Q: The target is a thiol-disulfide isomerase/thioredoxin protein from Bacillaceae, possibly just one domain of it, and the binder is an 88-residue minibinder. These are the two starting sequences.
Target: MRLREGLPEFSPNLQWLNERVTREQLVGELPILVHFWSVSCHSCKGAMPIMNYWNEKYNGKLNIVSVHMPRTIQDVDVQMIQTISRQLNIQHPICLDHHLEVTKTYQNRFVPSYFLFDKKGLLRHYQSGENGMRMLENKLIRMMDE
Starting binder: MRIYILDEEEYEKKKRELEERLEKGELPGFHVLVFEDDDEIDVYVIIGSADGSPFVVAEVFKKSEEVEERLRRKAEEIIRELREERRR

Computed backbone of the complex, before any changes:
Amino acid sequence: MRLREGLPEFSPNLQWLNERVTREQLVGELPILVHFWSVSCHSCKGAMPIMNYWNEKYNGKLNIVSVHMPRTIQDVDVQMIQTISRQLNIQHPICLDHHLEVTKTYQNRFVPSYFLFDKKGLLRHYQSGENGMRMLENKLIRMMDE
Amino acid sequence: MRIYILDEEEYEKKKRELEERLEKGELPGFHVLVFEDDDEIDVYVIIGSADGSPFVVAEVFKKSEEVEERLRRKAEEIIRELREERRR
């Protein structure tokens, strides 16, 4: 995905945990953080408490959506994803990208990864890897103040 | 650190090449791609890691008269912040 590209639509056929959201609901008022993770990714699960913390801390100021990106066929087990999501206390929307449609549209190659869109739905920053969360939070704060 | 200042076509081609090498674990070191568009600059940073934890950052910057030096300073800042987080 290129910087300044618009937030893609979520296919109506996608399965969701916690809440279903649409591009129309996300764009307009708040910046949007689209987060890619996998149940088989140890560092992804280690970072999830930070996503939970930002979802609570920036409630009403930031929209967080997690995309579950399977890395193996075993990762498409919905009951396992639900169980791990509950164990991680995830409260924000989770898109189940079983067929890698969202992954392909984003051209996402790694997990964990983070795509940050402004309130106009334009991509301003993305990063991947287990580190850099302070840098990402600083960017979030700057965008929330725009 | 390798800095590549490229036009749009070369930027996208080089980005794909580096990402493919990164996926294979064959990209050591620090690579920076820069594409200038109107009054903004796209910066794409790849940090290959000897310990196998790849890191990628992409961000839009406002145009600067001292682009190469500013990008070097930003890259060093990014690396410093990543190292501080790892020490925790």
């Amino acid at each position: 995905m290129r910087l300044r590209e618009g937030l893609p639509e979520f296919s109506p056929n996608l399965q969701w945990l916690n809440e279903r959201v649409t591009r129309e609901q996300l764009v307009g008022e708040l910046p949007i953080l689209v987060h890619f993770w996998s149940v088989s990714c140890h560092s992804c699960k280690g970072a999830m408490p930070i996503m939970n913390y930002w979802n609570e801390k920036y409630n009403g100021k930031l929209n967080i959506v997690s995309v579950h990106m399977p890395r193996t066929i075993q990762d498409v087990d919905v009951q396992m994803i639900q169980t791990i999501s509950r164990q991680l206390n995830i409260q924000h929307p989770i898109c189940l990208d079983h067929h890698l449609e969202v992954t392909k549209t984003y051209q996402n190659r790694f997990v964990p990864s983070y795509f940050l869109f402004d309130k106009k739905g334009l991509l301003r920053h993305y990063q991947s890897g287990e580190n850099g969360m302070r840098m990402l939070e600083n960017k979030l704060i700057r965008m929330m103040d725009e | 650190m390798r800095i590549y200042i490229l036009d749009e076509e070369e930027y996208e081609k080089k980005k794909r090449e580096l990402e493919e090498r990164l996926e294979k674990g064959e990209l050591p070191g620090f690579h920076v791609l820069v594409f200038e568009d109107d009054d903004e600059i796209d910066v794409y940073v790849i940090i290959g890691s000897a310990d196998g934890s790849p890191f990628v950052v992409a961000e839009v910057f406002k145009k600067s008269e001292e682009v190469e030096e500013r990008l070097r300073r930003k890259a060093e800042e990014i690396i410093r912040e990543l190292r501080e987080e790892r020490r925790r």
How does the starting design sit?

A: Binder strand 4 lies along the target strand at L123 to S128, with backbone hydrogen bonds from V56, A58 and V60 to S128, Y126 and R124. Helix 1 brings E8 and E12 to the target's R2, and E19 and E23 to its R109, while L22 packs against F110. D37, E40 and D42 surround R4. Helix 2 covers N131 to M135. No molecule discussed here has been made or tested: the structures are computed, and so is every effect on binding.

Q: The first design has two changes: D to W at position 42 and V to Y at position 56. D42 touches L3 and forms a salt bridge with R4; V56 packs on F110 and pairs with S128 through its backbone. Are they harmful or helpful to the complex?

A: Harmful, by prediction, so the starting design remains the running best. The model settles on no reliable placement for either new side chain. One likely cost is the acid at 42, since tryptophan cannot replace its charge pairing with R4, but the two changes are not separated.

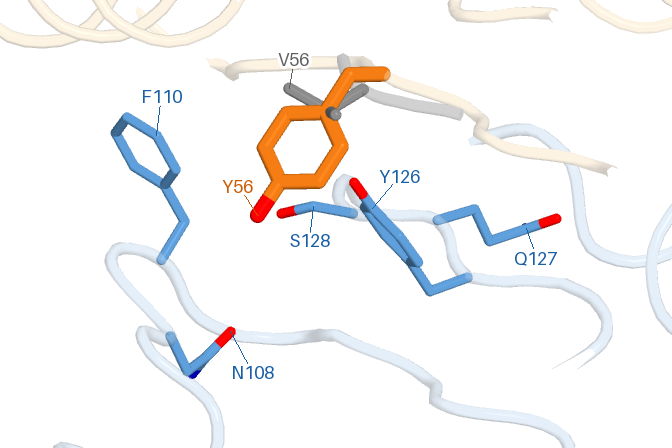
Close-up of V to Y at position 56, with the old side chain in gray, the new one in orange and target residues N108, F110, Y126, Q127 and S128 in blue. Dashes in these pictures mark polar contacts in a single prediction; the discussion ignores those that don't recur across predictions.

Q: Next, V to P at position 56 and A to P at position 58. Both old residues form backbone hydrogen bonds with the target strand, V56 to S128 and A58 to Y126. V56 also packs on F110, and A58 on L3 and Y126. How should this design be ranked against the running best?

A: Far below it, in the predictions, and neither change is kept. Again the model gives no trustworthy pose. Proline lacks the backbone N–H that strand pairing commonly uses, which probably makes it a poor fit in a strand that pairs with the target.

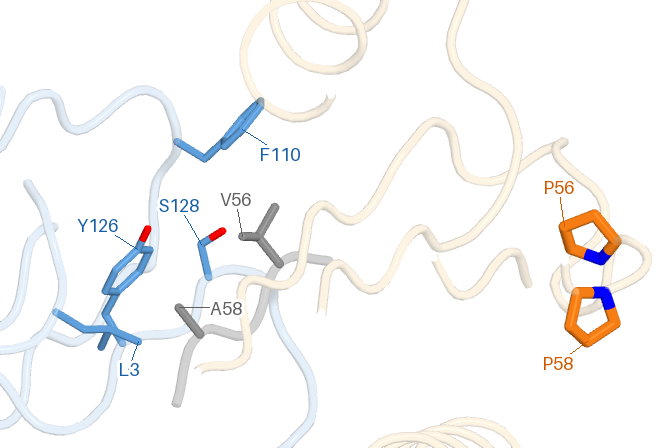
Close-up of V to P at position 56 and A to P at position 58, laid onto the earlier design's pose, with target residues L3, F110, Y126 and S128.

Q: Now E to D at position 19 and P to S at position 54. E19 packs on R109 and forms a salt bridge with it; P54, in a loop, only grazes S128 and G129. Is this design a stronger or weaker binder than the running best?

A: Neither; it is predicted to be about on par, and the running best stays unchanged. D19 still packs on R109 but no longer forms the salt bridge, perhaps because aspartate is shorter. S54 grazes the same two residues as before.

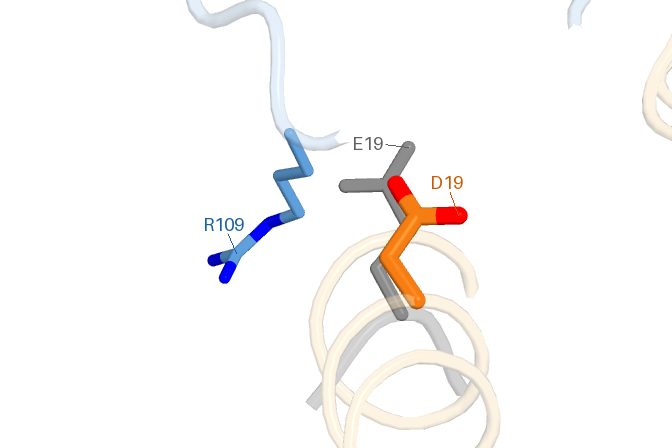
Close-up of E to D at position 19, with target residue R109.

Q: The next design has E to W at position 59 and E to Q at position 85. E59 hydrogen-bonds to H125 and forms a salt bridge with K139; E85 hydrogen-bonds to the backbone of G132. What is the effect on binding?

A: Neutral, as predicted, so neither change is carried forward. W59 makes only light contact with L3, R124 and H125, and Q85 packs on N131 instead. Nearby, E81 gains a hydrogen bond to the backbone of G132, which may offset part of the loss.

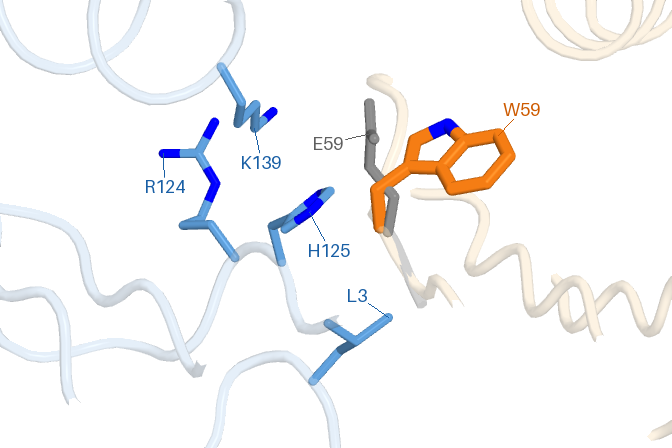
Close-up of E to W at position 59, with target residues L3, R124, H125 and K139.

Q: What about L to V at position 22 with E to I at position 59? L22 packs on F110, and E59 has the same bonds to H125 and K139. Harmful or helpful?

A: Neither; the prediction is roughly neutral, and the running best stands. V22 still packs on F110, as another small greasy side chain might. I59 lightly touches L3 and H125. Elsewhere E20 gains a salt bridge with R109 while D37 loses one with R4, so the contacts shift without a clear net gain.

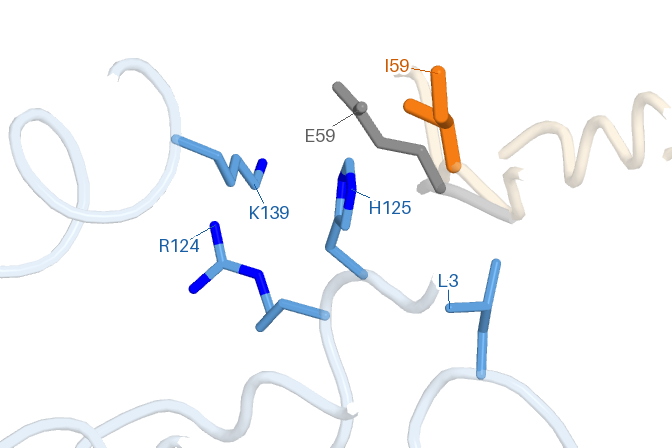
Close-up of E to I at position 59, with target residues L3, R124, H125 and K139.

Q: Then E to Y at position 59 and V to G at position 60. E59 is as before; V60 packs on L3 and R4 and pairs with R124 through its backbone. Where does this design rank?

A: Above the running best, by prediction, so Y59 and G60 are both carried forward. The contacts don't explain it: Y59 only brushes L3, R124 and H125, G60 only brushes L3 and R124, and the backbone bond to R124 is gone. Nor do the data show which change helps.

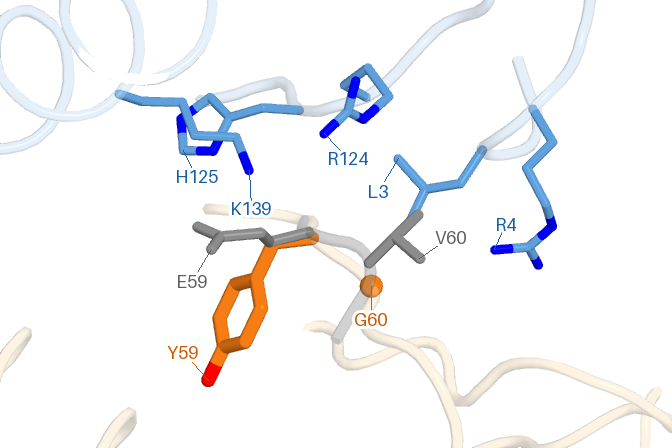
Close-up of E to Y at position 59 and V to G at position 60, with target residues L3, R4, R124, H125 and K139.

Q: From that new running best, try V to S at position 57 and A to V at position 58. V57 packs on Q127; A58 packs on Y126 and pairs with its backbone. Stronger or weaker?

A: About on par, according to the model, so neither is adopted. V58 keeps the pairing, adds packing on L3 and gains a backbone hydrogen bond to H125. S57 makes only light contact with H125, Y126 and Q127, and F55 loses its packing on G132 and M135. Those gains and losses may roughly cancel.

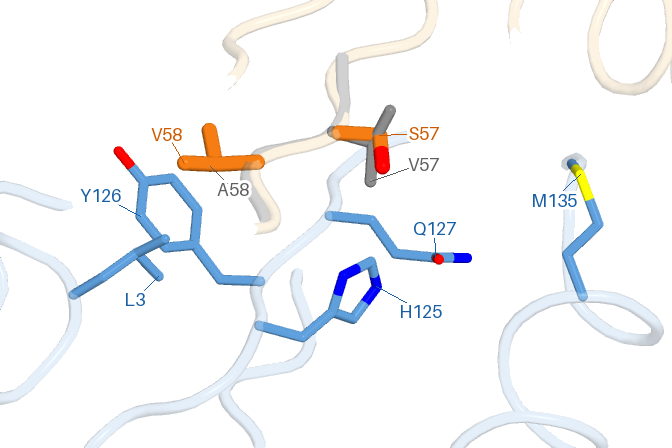
Close-up of V to S at position 57 and A to V at position 58, with target residues L3, H125, Y126, Q127 and M135.

Q: Next come D to R at position 42 and E to S at position 85. D42 packs on L3 and has a salt bridge with R4; E85 hydrogen-bonds to the backbone of G132, M133 and R134. What is the effect?

A: Negative, in the predictions, and both are dropped. R42 still packs on L3 but now sits near R2, a like charge, which is probably unfavorable. S85 packs on N131 without those backbone hydrogen bonds. Either change could contribute.

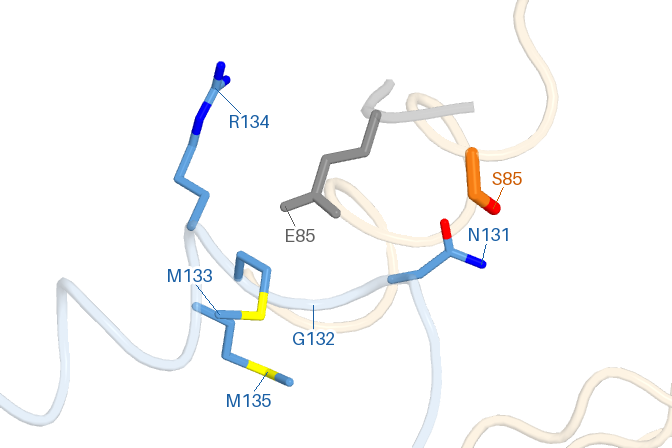
Close-up of E to S at position 85, with target residues N131, G132, M133, R134 and M135.

Q: Consider V to A at position 57 and Y to I at position 59. V57 packs on Q127, and Y59 lightly touches L3, R124 and H125. Helpful or harmful?

A: Harmful, the model predicts, so V57 and Y59 stay. Yet A57 still packs on Q127, and I59 still brushes L3 and H125. F55 loses its packing on G132, while A58 gains packing on L3. The contacts give no clear reason for the drop.

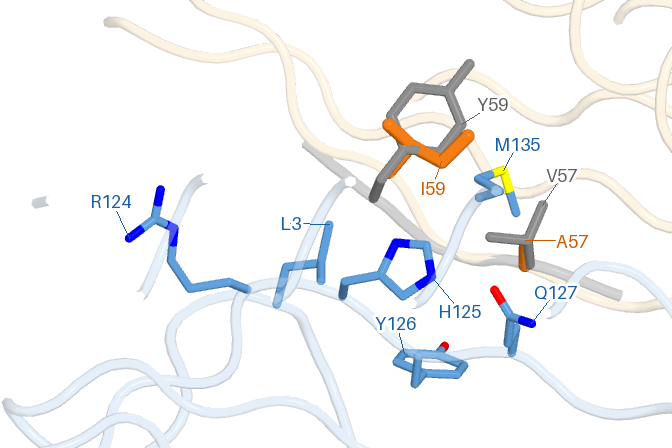
Close-up of V to A at position 57 and Y to I at position 59, with target residues L3, R124, H125, Y126, Q127 and M135.

Q: Three changes together: E to Q at position 40, S to Q at position 53 and R to K at position 88. E40 has a salt bridge with R4, S53 hydrogen-bonds to E130, and R88 sits near the like-charged R134. How does this design rank?

A: Below the running best, by prediction, and none is kept. Q40 and K88 have no lasting contact with the target, and Q53 only grazes E130. Neutral glutamine cannot form the salt bridge with R4, a plausible part of the loss, though the three changes are not isolated.

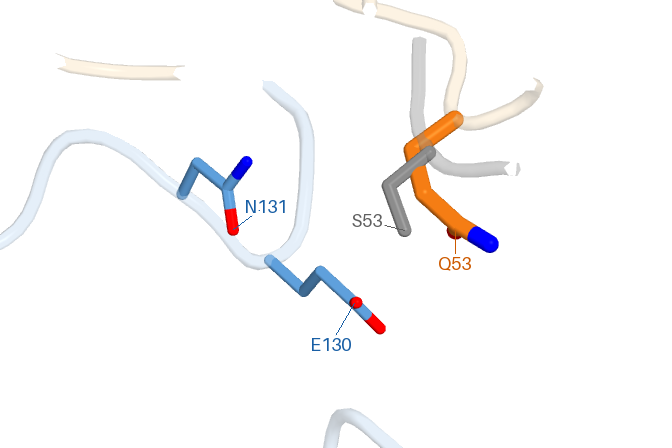
Close-up of S to Q at position 53, with target residues E130 and N131.

Q: Now K to I at position 15, P to R at position 54 and E to K at position 81. K15 hydrogen-bonds to Y126, P54 grazes S128 and G129, and E81 has a salt bridge with R134. Stronger or weaker?

A: Much weaker, as predicted, so the running best holds. No dependable pose emerges for the new residues. Lysine at 81 would put a positive charge where an acid had paired with R134, which may well hurt, but the other two changes could matter too.

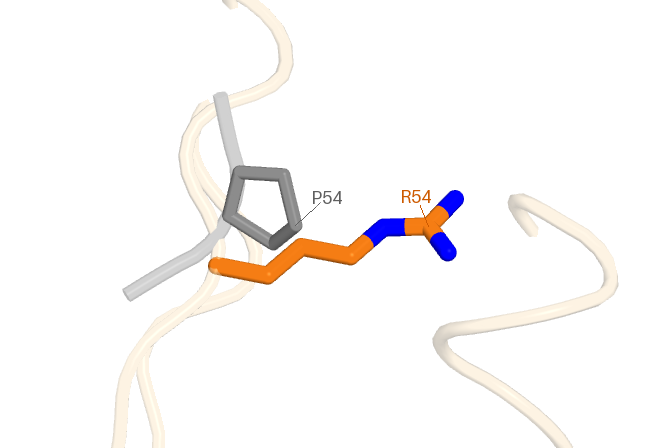
Close-up of P to R at position 54, laid onto the earlier design's pose, with no target residue near enough to be drawn.

Q: Another three: F to Y at position 55, A to M at position 58 and L to I at position 82. F55 packs on Q127, N131, G132 and M135; A58 packs on Y126 and pairs with its backbone; L82 packs on N131. What is the effect?

A: Positive, in the predictions, and all three join the running best. Y55 adds a hydrogen bond to Q127. M58 keeps the backbone pairing and now packs on R2 and L3 as well as Y126. I82 packs on M135 as well as N131. Methionine's longer side chain probably allows the wider reach at 58, but no single change can claim the gain.

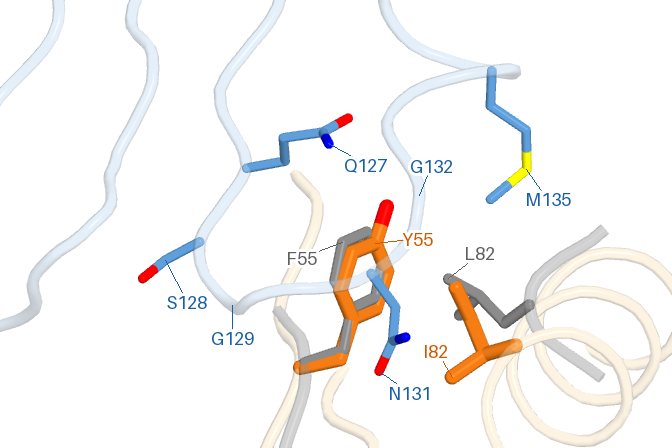
Close-up of F to Y at position 55 and L to I at position 82, with target residues Q127, S128, G129, N131, G132 and M135.

Q: Next, A to E at position 50, Y to S at position 59 and G to L at position 60. A50 has no steady target contact, Y59 brushes L3, R124 and H125, and G60 brushes L3. Harmful or helpful?

A: Harmful, by prediction, so Y59 and G60 remain. This comes despite added local contacts: S59 hydrogen-bonds to H125 and K139, and L60 packs on L3, R4 and R124 and regains the backbone bond to R124. E50 touches nothing steadily. Away from these sites, E8 loses its salt bridge with R2, which may outweigh the gains.

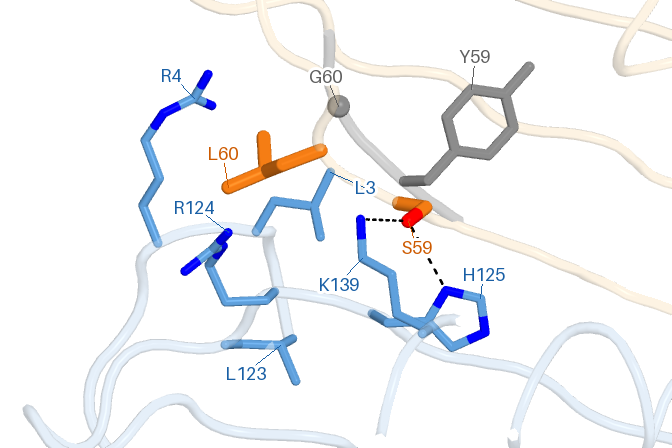
Close-up of Y to S at position 59 and G to L at position 60, with target residues L3, R4, L123, R124, H125 and K139.

Q: What of Y to D at position 44 and E to A at position 85? Y44 packs on Y126, and E85 hydrogen-bonds to the backbone of G132. Where does it rank?

A: Below the running best, the model predicts, and both are set aside. D44 has no steady contact, and A85 packs on N131 but cannot make a side-chain hydrogen bond. Losing the ring at 44 and the polar group at 85 fits the decline, without showing which matters more.

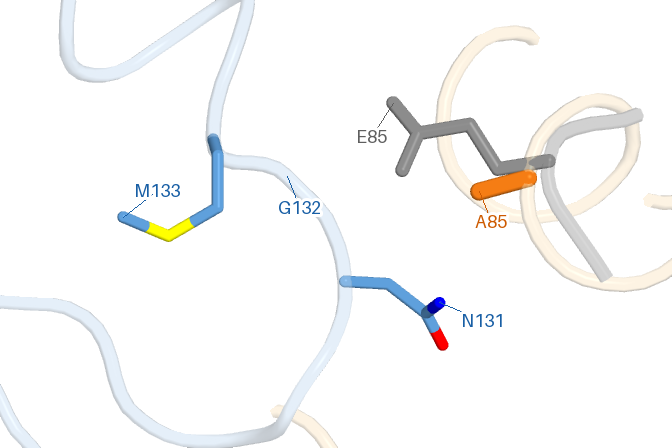
Close-up of E to A at position 85, with target residues N131, G132 and M133.

Q: Then M to V at position 58 and G to L at position 60. M58 packs on R2, L3 and Y126 and pairs with Y126 through its backbone; G60 brushes L3. Stronger or weaker?

A: Far weaker, in the predictions, so M58 and G60 stay. The model finds no credible pose, so the contacts cannot explain the size of the fall. Valine's shorter side chain may give up some of methionine's reach, but the leucine came with it.

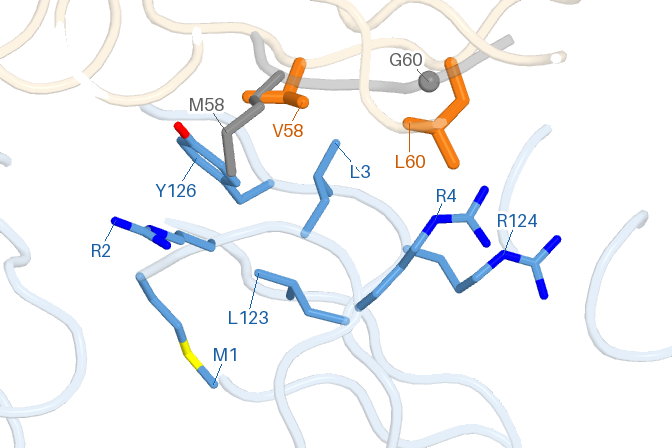
Close-up of M to V at position 58 and G to L at position 60, with target residues M1, R2, L3, R4, L123, R124 and Y126.

Q: Last, F to L at position 35 and V to S at position 57. F35 has no steady target contact, and V57 packs on Q127. What is the effect?

A: Positive, as predicted, so both are carried forward. L35 lightly touches R2, and S57 lightly touches H125, Y126 and Q127. E84 gains a salt bridge with R134, while E40 loses one with R4 and Y44 no longer packs on Y126. The contacts are mixed and leave the gain largely unexplained.

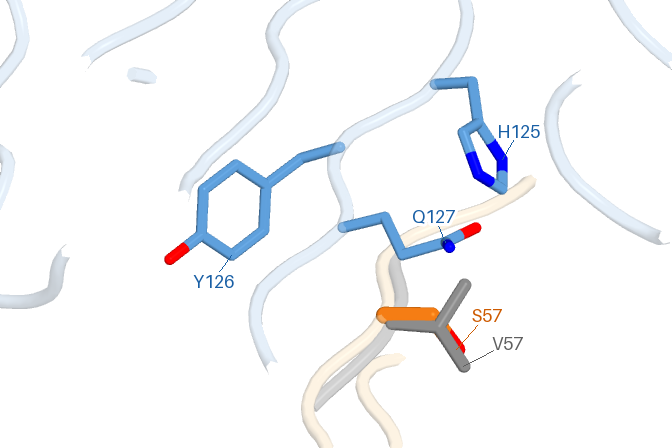
Close-up of V to S at position 57, with target residues H125, Y126 and Q127.

Q: Which design is best overall, then?

A: This last one, predicted to bind far better than the start. It carries L35, Y55, S57, M58, Y59, G60 and I82.
Final binder: MRIYILDEEEYEKKKRELEERLEKGELPGFHVLVLEDDDEIDVYVIIGSADGSPYVSMYGFKKSEEVEERLRRKAEEIIREIREERRR

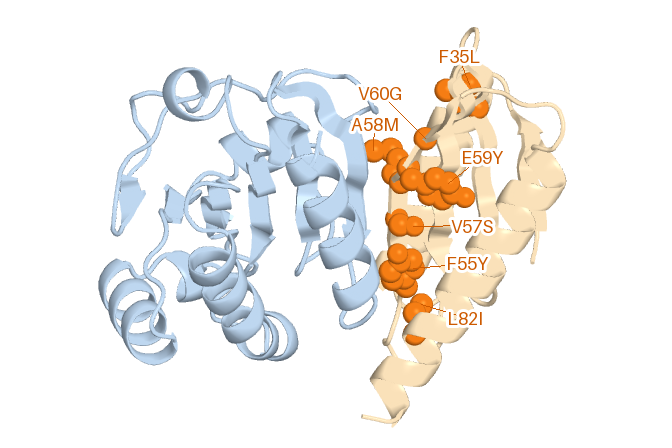
The whole final complex, with the target in pale blue, the binder in pale orange and the side chains that differ from the start as orange spheres.

Q: So what does this target want from a binder?

A: The predictions favor acids facing its arginines: E8 and E12 at R2, E23 at R109, D37 and D42 at R4, E81 and E84 at R134. Avoid positive charge at 42 and 81, though both were tried only alongside other changes. Not every salt bridge is essential: D19 loses one at no predicted cost, and the final design lacks the one from E40.

Strand 4 should keep its backbone pairing with S128 and Y126, so avoid proline at 56 and 58. At 58, a long, flexible greasy side chain such as methionine looks best; valine is level in one background and part of a large loss in another. Tyrosine at 55 suits the stretch from Q127 to M135, and a greasy residue at 22 suits F110.

At 59 and 60, tyrosine and glycine are favored as a pair, and both designs with leucine at 60 do worse, always in company. Serine at 57 is level once and better once, so it is at least tolerated. On helix 2, isoleucine at 82 belongs to a winning set, and glutamate at 85 is the safer choice: glutamine is level, while serine and alanine appear only in weaker designs. More contacts do not guarantee a better prediction, so a change should be judged by the whole interface.